Q: The target is an ASCH domain-containing protein, and the binder is an antibody Fv.

Target sequence: MTPQEMWNIYKQINPSIGDEIDAWAFGVEADLLADLVLRGEKTATASAYDLYTVEDEPLPQEGTFDVILDSQNQAVCIVEITKVSVQPFHQVSVDHAFKEGEGDKSLAYWRQVHEEFFTEWLEEAGLTFTPDSKVVLEEFRKVYPL

Starting Fv: VH: DVQLQESGPSLVKPSQTLSLTCSVTGDEKKIFRLSWIRKFPGNRLEYMGYVEAQRKPYYNPSLKSRISITRDTSKNQYYLDLNSVTTEDTATYYCANPLNNYWGQGTLVTVSA VL: DIVLTQSPATLSVTPGNSVSLSCRASQSIPRNLHWYQQKSHESPRLLIKAASELVSGIPSRFSGSGSGTDFTLSINSVETEDFGMYFCQQNQGSLRTFGGGTKLEIK

The predicted pose of the binder on its target:
């Protein structure tokens, strides 16, 4: 199913969504993480704040809808963004790590994995990751399939 | 400064794959998102897609499964593959980081029997 | 898709006069609208980002305004090097889109 096909189906259920489709796949483990979202085990994600600002990209906005894609760019589900916050990496909470649903859901696991990703991704952009580096935290809920 | 340069064939036959390379030189660490944009005859621009660090590449849905954008950071190169081309794919192809005003010179690709 | 509609399609102006170019979005895109110039046989050049931020090195006779759905590029006292195509582009959604362009030509 394409993102457009899934969006059109969901728009019949929720006519208030617009015509712009925000569709994306997770940068690592795209199939696994999309399945966790589909099953309701993953209700949050994190991204590097600095990569939004150097490109003049808008931050995610509460109340918007995203199509989550698999590794083949096929639509898996639609989520509604329910909360967006920006904070230093070292301040990310145990509650957020649990909502990310990854591994054993612990803060220690979350920090280890995300420190590795953010270090690599910021370095590719000529930036340096530190515990003070800001992250964009999103919370969301799956709205389709019902 | 950063310089972008497209390279690849100027003529491709229908049903073949169009393959282009974007080479990044200079201060290549300033390129963290690379986009492919094409200009059709008649001055219409189309944003084809982009690759970035945090997510898988994004592709314009109008290109469906025909498009692939990849990178090799060890070579500072980015690639565009467009499968099953038709004469409607005749355009000037740019690699770019548009919001930092880095553009290649563009390469005209003609799709013709 | 967010459709950007540029008007007029062609604008004829005598050098020294001022002009305004319109870009309208099919849905709200706050200030996520950017303006490019493209002269014949050249790559596009960024003029204005985020609706109104003049890019370094662009002459101050260029300015941008608007938010939401209605955006304007203004050129005070058009110079002969200003003739060419002008495009708006949005990055609100995952799919980036361009407007159809306005051709600025000598009257």
């Amino acid at each position: 199913m394409t993102p457009q096909e899934m969006w059109n189906i969901y728009k019949q259920i929720n006519p208030s969504i617009g015509d712009e489709i925000d569709a994306w796949a997770f940068g690592v483990e795209a199939d696994l993480l999309a399945d966790l979202v589909l099953r309701g085990e993953k209700t949050a994600t994190a991204s590097a704040y600095d990569l939004y600002t150097v490109e003049d990209e808008p931050l995610p906005q509460e109340g918007t809808f995203d199509v989550i894609l698999d590794s083949q760019n096929q639509a898996v589900c639609i989520v509604e963004i329910t909360k967006v916050s920006v904070q230093p990496f070292h301040q990310v909470s145990v509650d957020h790590a649990f909502k990310e649903g990854e591994g054993d859901k612990s803060l220690a696991y979350w920090r280890q994995v995300h420190e590795e990703f953010f270090t690599e991704w910021l370095e590719e952009a000529g930036l340096t990751f530190t515990p003070d580096s800001k992250v964009v935290l999103e919370e969301f809920r799956k709205v389709y399939p019902l | 400064d950063v310089q972008l340069q497209e390279s690849g064939p100027s003529l491709v036959k229908p049903s073949q794959t169009l393959s282009l390379t974007c080479s990044v030189t200079g201060d290549e660490k300033k390129i963290f998102r690379l986009s492919w944009i094409r200009k059709f005859p008649g001055n219409r621009l189309e944003y084809m897609g982009y690759v970035e660090a945090q997510r898988k590449p994004y592709y314009n849905p109008s290109l469906k499964s025909r498009i692939s954008i990849t990178r090799d950071t060890s070579k500072n190169q980015y690639y565009l593959d467009l499968n099953s081309v038709t004469t409607e794919d005749t355009a000037t192809y740019y690699c770019a980081n548009p919001l930092n005003n880095y553009w290649g010179q563009g390469t005209l690709v003609t799709v013709s029997a | 898709d967010i459709v950007l509609t540029q008007s007029p399609a062609t604008l004829s102006v005598t050098p020294g006069n001022s002009v305004s170019l319109s870009c309208r979005a099919s849905q709200s895109i706050p200030r996520n609208l950017h303006w490019y110039q493209q002269k014949s046989h050249e790559s596009p050049r960024l003029l204005i980002k985020a609706a109104s931020e003049l890019v370094s090195g662009i002459p101050s006779r260029f300015s941008g305004s608007g938010s939401g759905t209605d955006f304007t590029l203004s050129i005070n006292s058009v110079e002969t090097e200003d003739f060419g195509m002008y495009f708006c582009q949005q990055n609100q959604g995952s799919l980036r889109t361009f407007g159809g362009g306005t051709k600025l030509e000598i009257k």

What site does the antibody face?

A: It covers target strand residues Asp22 to Phe26, a helix and loop from Leu51 to Pro58, and a helix around Trp121. All structures and binding effects here are computed with a model rather than measured. HC and LC mark the antibody's heavy and light chains, and numbering is sequential along each chain.

Q: True or false: with LC Arg96Lys, predicted binding falls below that of the starting design.

A: True, it is predicted to bind less well. LC Arg96, in CDR-L3, forms a salt bridge with target Glu57, whereas the mutant cannot be placed reliably. Lysine keeps the charge, so arginine's reach or its broad guanidinium group may matter.

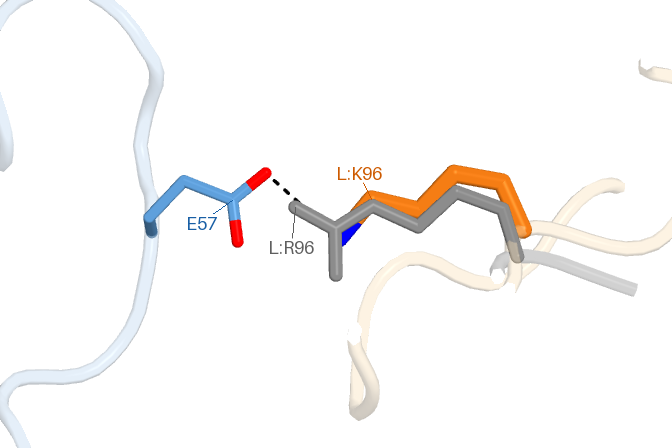
LC Arg96Lys beside target Glu57, with the old side chain gray, the new one orange and the target blue. These views use one predicted model apiece and draw its polar contacts as dashes; the text counts only contacts that most of the models share.

Q: Does HC Phe32Tyr strengthen the modelled hold on the target?

A: No, predicted binding gets weaker. HC Phe32, in CDR-H1, rests against target Val54, Glu55 and Ala125. With tyrosine the pose is uncertain; perhaps this partly nonpolar patch accommodates the added hydroxyl poorly.

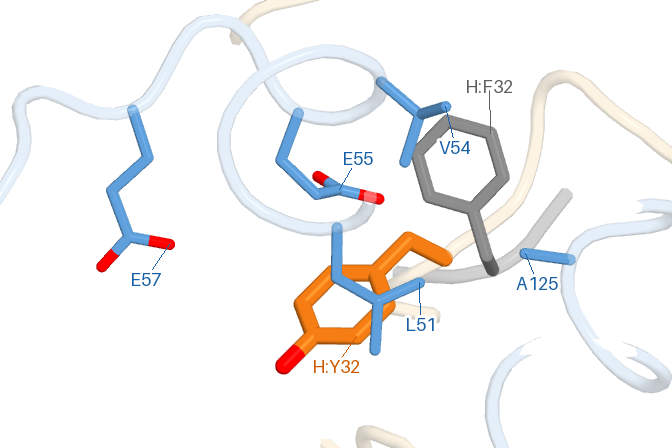
HC Phe32Tyr with target Leu51, Val54, Glu55, Glu57 and Ala125.

Q: My colleague expects LC Arg96Met to bind more poorly than the starting design. Is that so?

A: Yes, the prediction agrees. Methionine is long but neutral, so it cannot replace the salt bridge to target Glu57, and no dependable pose emerges. Taken with lysine, this suggests that both charge and shape count.

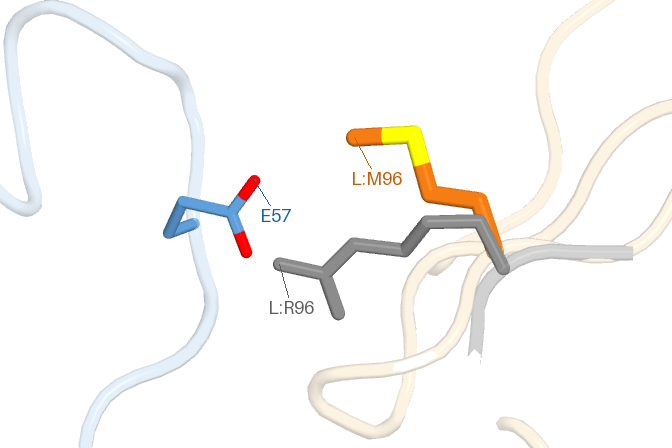
LC Arg96Met laid onto the earlier design's pose, beside target Glu57.

Q: Tell me whether HC Leu99Ala leaves predicted binding better or worse.

A: Better, and this mutant becomes the current lead. In CDR-H3, leucine only grazes target Glu55 and Asp56, while alanine settles against Glu55. The smaller side chain may let the loop fit more closely. The gain comes despite losses elsewhere, including the backbone hydrogen bond from HC Ala53 to target Trp121.

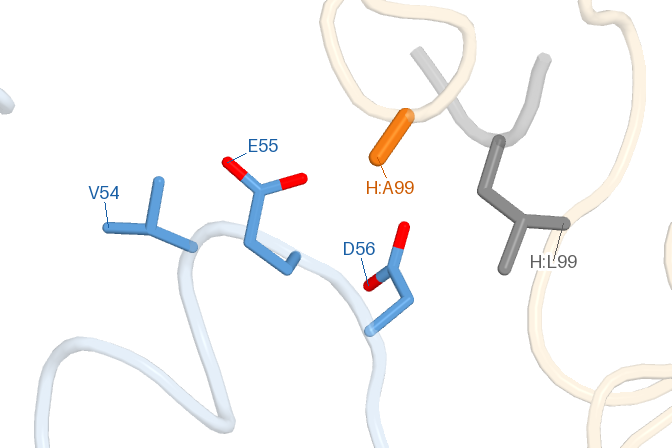
HC Leu99Ala with target Val54, Glu55 and Asp56.

Q: Evaluate HC Pro98Asn on that lead: better, worse or equivalent?

A: A far worse binder, as modelled. HC Pro98 has no lasting contact with the target, so direct contacts do not explain this. The mutant's placement is unreliable, possibly because proline's ring holds CDR-H3 in shape.

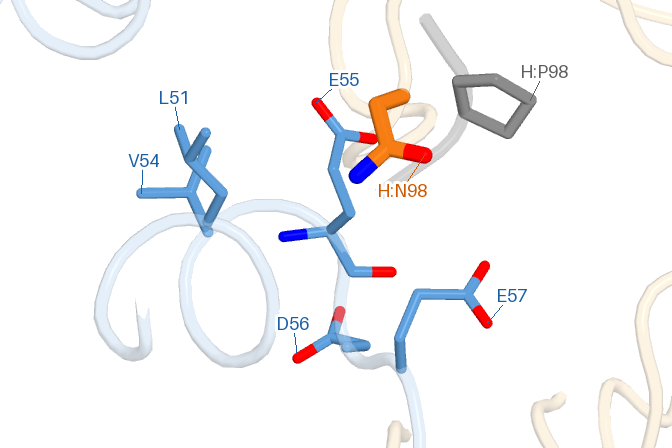
HC Pro98Asn laid onto the earlier design's pose, with target Leu51 and Val54 to Glu57.

Q: True or false: with HC Glu52Lys, the antibody is no longer expected to bind as well as the current lead.

A: True, predicted binding is far weaker. This CDR-H2 glutamate makes no persistent target contact, and lysine leaves the pose in doubt. Reversing the charge might disturb the antibody's own loops, but the contacts give no answer.

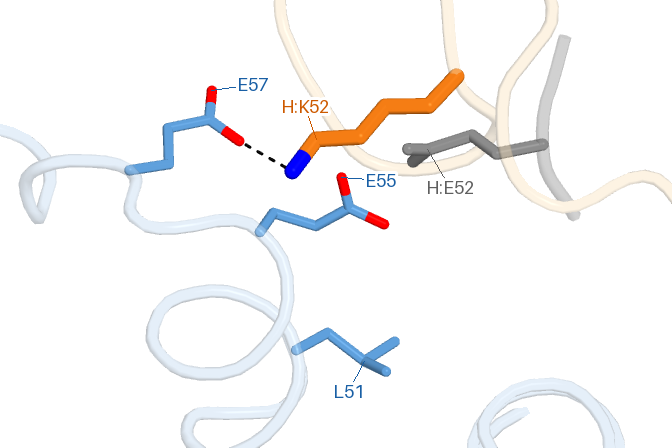
HC Glu52Lys with target Leu51, Glu55 and Glu57.

Q: Does HC Arg55Gly tighten the predicted grip?

A: No, computed binding gets much weaker. HC Arg55 lies against target Trp24, and the glycine mutant finds no convincing pose. Glycine removes a side chain suited to aromatic surfaces and may also loosen CDR-H2.

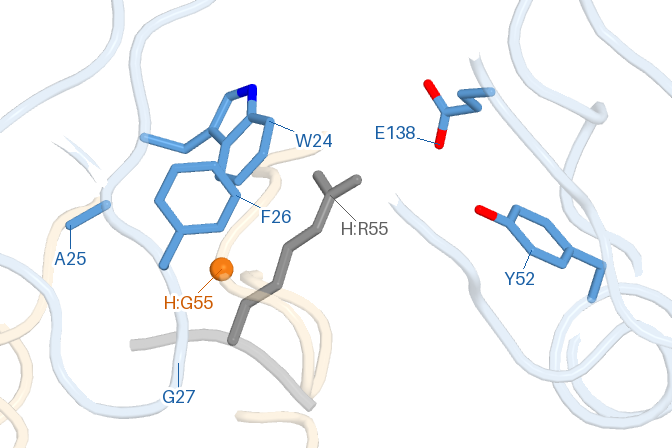
HC Arg55Gly with target Trp24 to Gly27, Tyr52 and Glu138.

Q: Is HC Phe32Pro predicted to bind more poorly than the current lead, as my colleague thinks?

A: No, it is predicted to bind more strongly, and it joins HC Leu99Ala in the lead. Just before this mutation, phenylalanine touches target Leu51, Glu55 and Ala125; proline touches Val54, Glu55 and Ala125. HC Lys30 also gains contact with target Gly126, and HC Gln54 with target Leu51. Given the tyrosine result, a compact nonpolar ring may fit best, and it could stiffen CDR-H1 too.

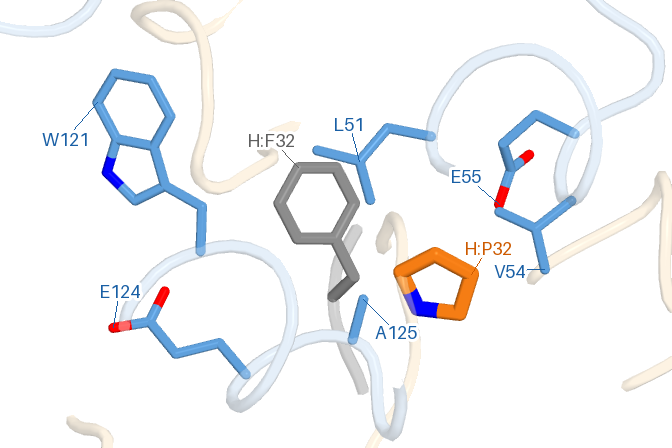
HC Phe32Pro with target Leu51, Val54, Glu55, Trp121, Glu124 and Ala125.

Q: Tell me whether HC Arg55Pro comes out better or worse than this lead.

A: Worse, in predicted binding. In the current lead, arginine both lies on target Trp24 and forms a salt bridge with Glu138. Proline trades these for contact with target Gly27, and neighbouring HC Gln54 loses its hydrogen bond to the backbone of target Ala48. As with glycine, the long, charged side chain seems to be missed.

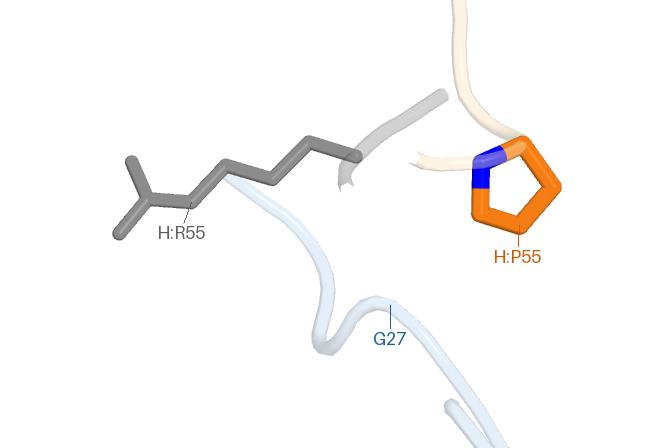
HC Arg55Pro beside target Gly27, with the old binder laid onto the new pose.

Q: Evaluate HC Ala53Phe: better, worse or equivalent?

A: A much worse binder, by prediction. In CDR-H2, alanine sits against target Trp121. Phenylalanine reaches target Leu51, Glu124 and Ala125 and makes a backbone hydrogen bond to Trp121. However, HC Pro32 loses target Ala125, HC Lys30 loses target Gly126, and HC Asn100 loses its hydrogen bond to target Val54. The bulky ring may win its contacts by displacing its neighbours.

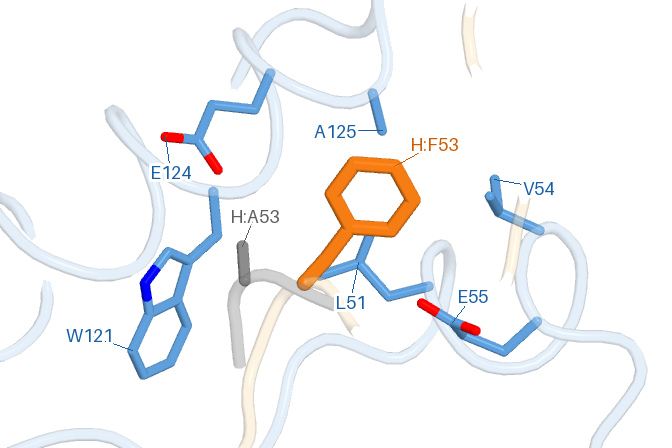
HC Ala53Phe with target Leu51, Val54, Glu55, Trp121, Glu124 and Ala125.

Q: True or false: HC Ile31Thr lowers predicted binding relative to the current lead.

A: True, it is expected to bind far less well. This CDR-H1 isoleucine brushes target Glu124 and Ala125, while threonine keeps no stable contact. HC Lys30 also parts from target Gly126. Isoleucine's nonpolar bulk may support the loop, since its light contacts hardly explain so large a drop.

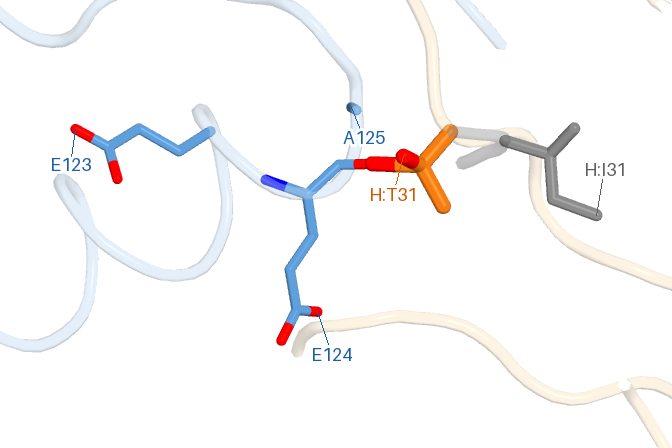
HC Ile31Thr with target Glu123, Glu124 and Ala125.

Q: Does HC Asn97Ser strengthen modelled binding?

A: No, it weakens in the model. HC Asn97, in CDR-H3, hydrogen-bonds to target Glu55, which the shorter serine scarcely reaches. HC Asn100 picks up a hydrogen bond to that glutamate, apparently without making up the loss.

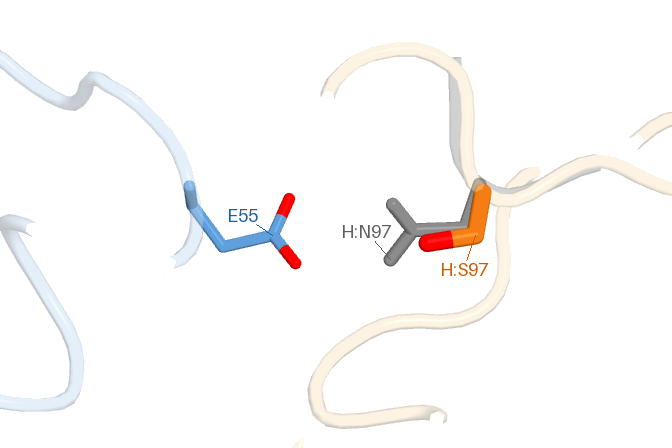
HC Asn97Ser beside target Glu55.

Q: My colleague expects LC Ser94Lys to bind more poorly than the current lead. What is your view?

A: Predicted binding is comparable, so the lead keeps serine. In CDR-L3, serine hydrogen-bonds to target Asp22, while lysine leans against it without forming a salt bridge. One kind of contact may roughly offset the other.

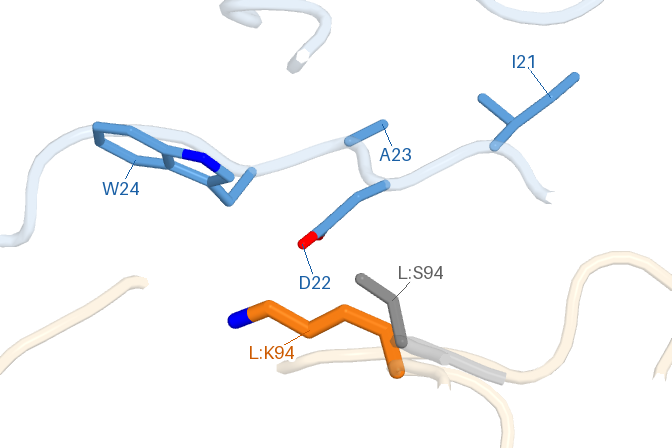
LC Ser94Lys with target Ile21, Asp22, Ala23 and Trp24.

Q: Tell me whether LC Gln92Ala leaves the antibody better or worse off.

A: Far worse, in computed binding. This CDR-L3 glutamine only skims target Pro58, and alanine meets target Glu20 instead. LC Ser94 loses a hydrogen bond to target Asp22, while HC Arg55 gains one to target Tyr52. The antibody may shift, but these changes do not readily account for the size of the loss.

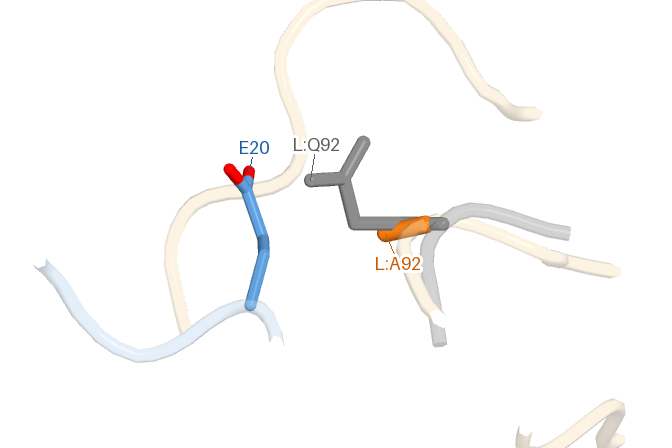
LC Gln92Ala beside target Glu20, with the old binder laid onto the new pose.

Q: Evaluate HC Arg33Gly: better, worse or equivalent?

A: A far worse binder, the prediction says. This CDR-H1 arginine presses against target Glu55 and forms a salt bridge with Glu57; glycine offers only a backbone hydrogen bond to Glu55. HC Glu52 also ends up near both target glutamates, so arginine probably offsets repulsion between acidic groups as well.

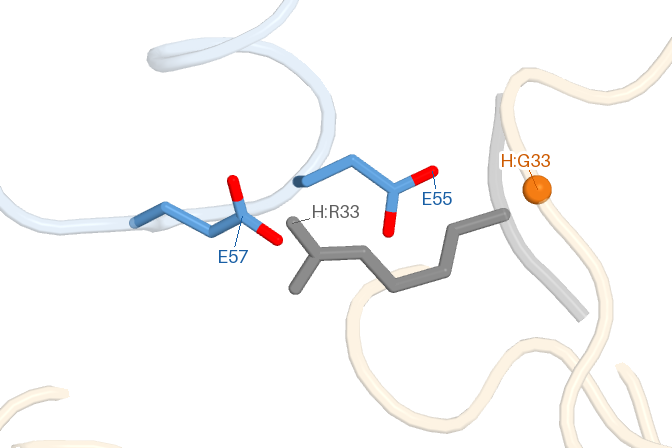
HC Arg33Gly with target Glu55 and Glu57.

Q: True or false: with HC Tyr59Phe, predicted binding falls short of the current lead.

A: False; it is predicted to bind better, and the mutation is kept. This CDR-H2 tyrosine has marginal contact with target Asn73, and phenylalanine has no consistent contact, so the benefit looks indirect. HC Tyr58 gains packing against target Pro3 and a backbone hydrogen bond with target Ala23. HC Lys30 gains a salt bridge with target Glu123, though HC Lys56 loses its packing against target Ala25. Removing the hydroxyl may let the adjacent backbone align with the target strand.

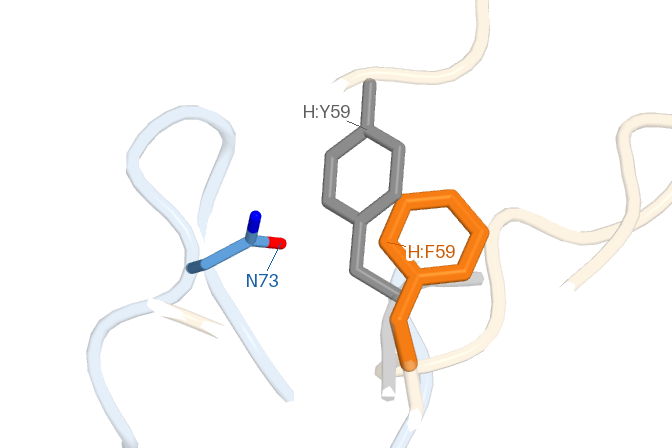
HC Tyr59Phe beside target Asn73.

Q: Which design is best overall?

A: The one combining HC Leu99Ala, Phe32Pro and Tyr59Phe, with LC unchanged. It is predicted to bind far better than the start, and its interface is modelled with confidence.

Final Fv: VH: DVQLQESGPSLVKPSQTLSLTCSVTGDEKKIPRLSWIRKFPGNRLEYMGYVEAQRKPYFNPSLKSRISITRDTSKNQYYLDLNSVTTEDTATYYCANPANNYWGQGTLVTVSA VL: DIVLTQSPATLSVTPGNSVSLSCRASQSIPRNLHWYQQKSHESPRLLIKAASELVSGIPSRFSGSGSGTDFTLSINSVETEDFGMYFCQQNQGSLRTFGGGTKLEIK

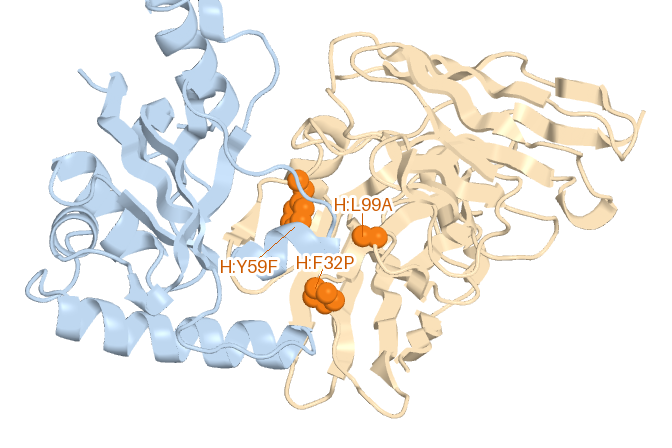
The final complex, with the target pale blue, the binder pale orange and the side chains that differ from the start as orange spheres.

Q: What does this target want from a binder?

A: The predictions favor arginines at HC 33 and LC 96 facing target Glu57, and another at HC 55 against target Trp24 and Glu138. Around target Glu55, they favor a hydrogen-bonding asparagine at HC 97 and compact nonpolar residues, HC Pro32 and Ala99. Alanine also suits HC 53, beside target Trp121.

In the final model, HC Gln54, Lys56 and Tyr58 pair their backbones with target Gly27, Ala25 and Ala23, though no mutant tests those positions. Phenylalanine is favored next door at HC 59, and LC 94 accepts serine or lysine.

The predictions argue against swapping out those arginines, even for lysine at LC 96, and against large aromatics at HC 32 or 53. They also favor keeping HC Ile31, Glu52 and Pro98 and LC Gln92, where replacement is costly despite little direct contact when mutated.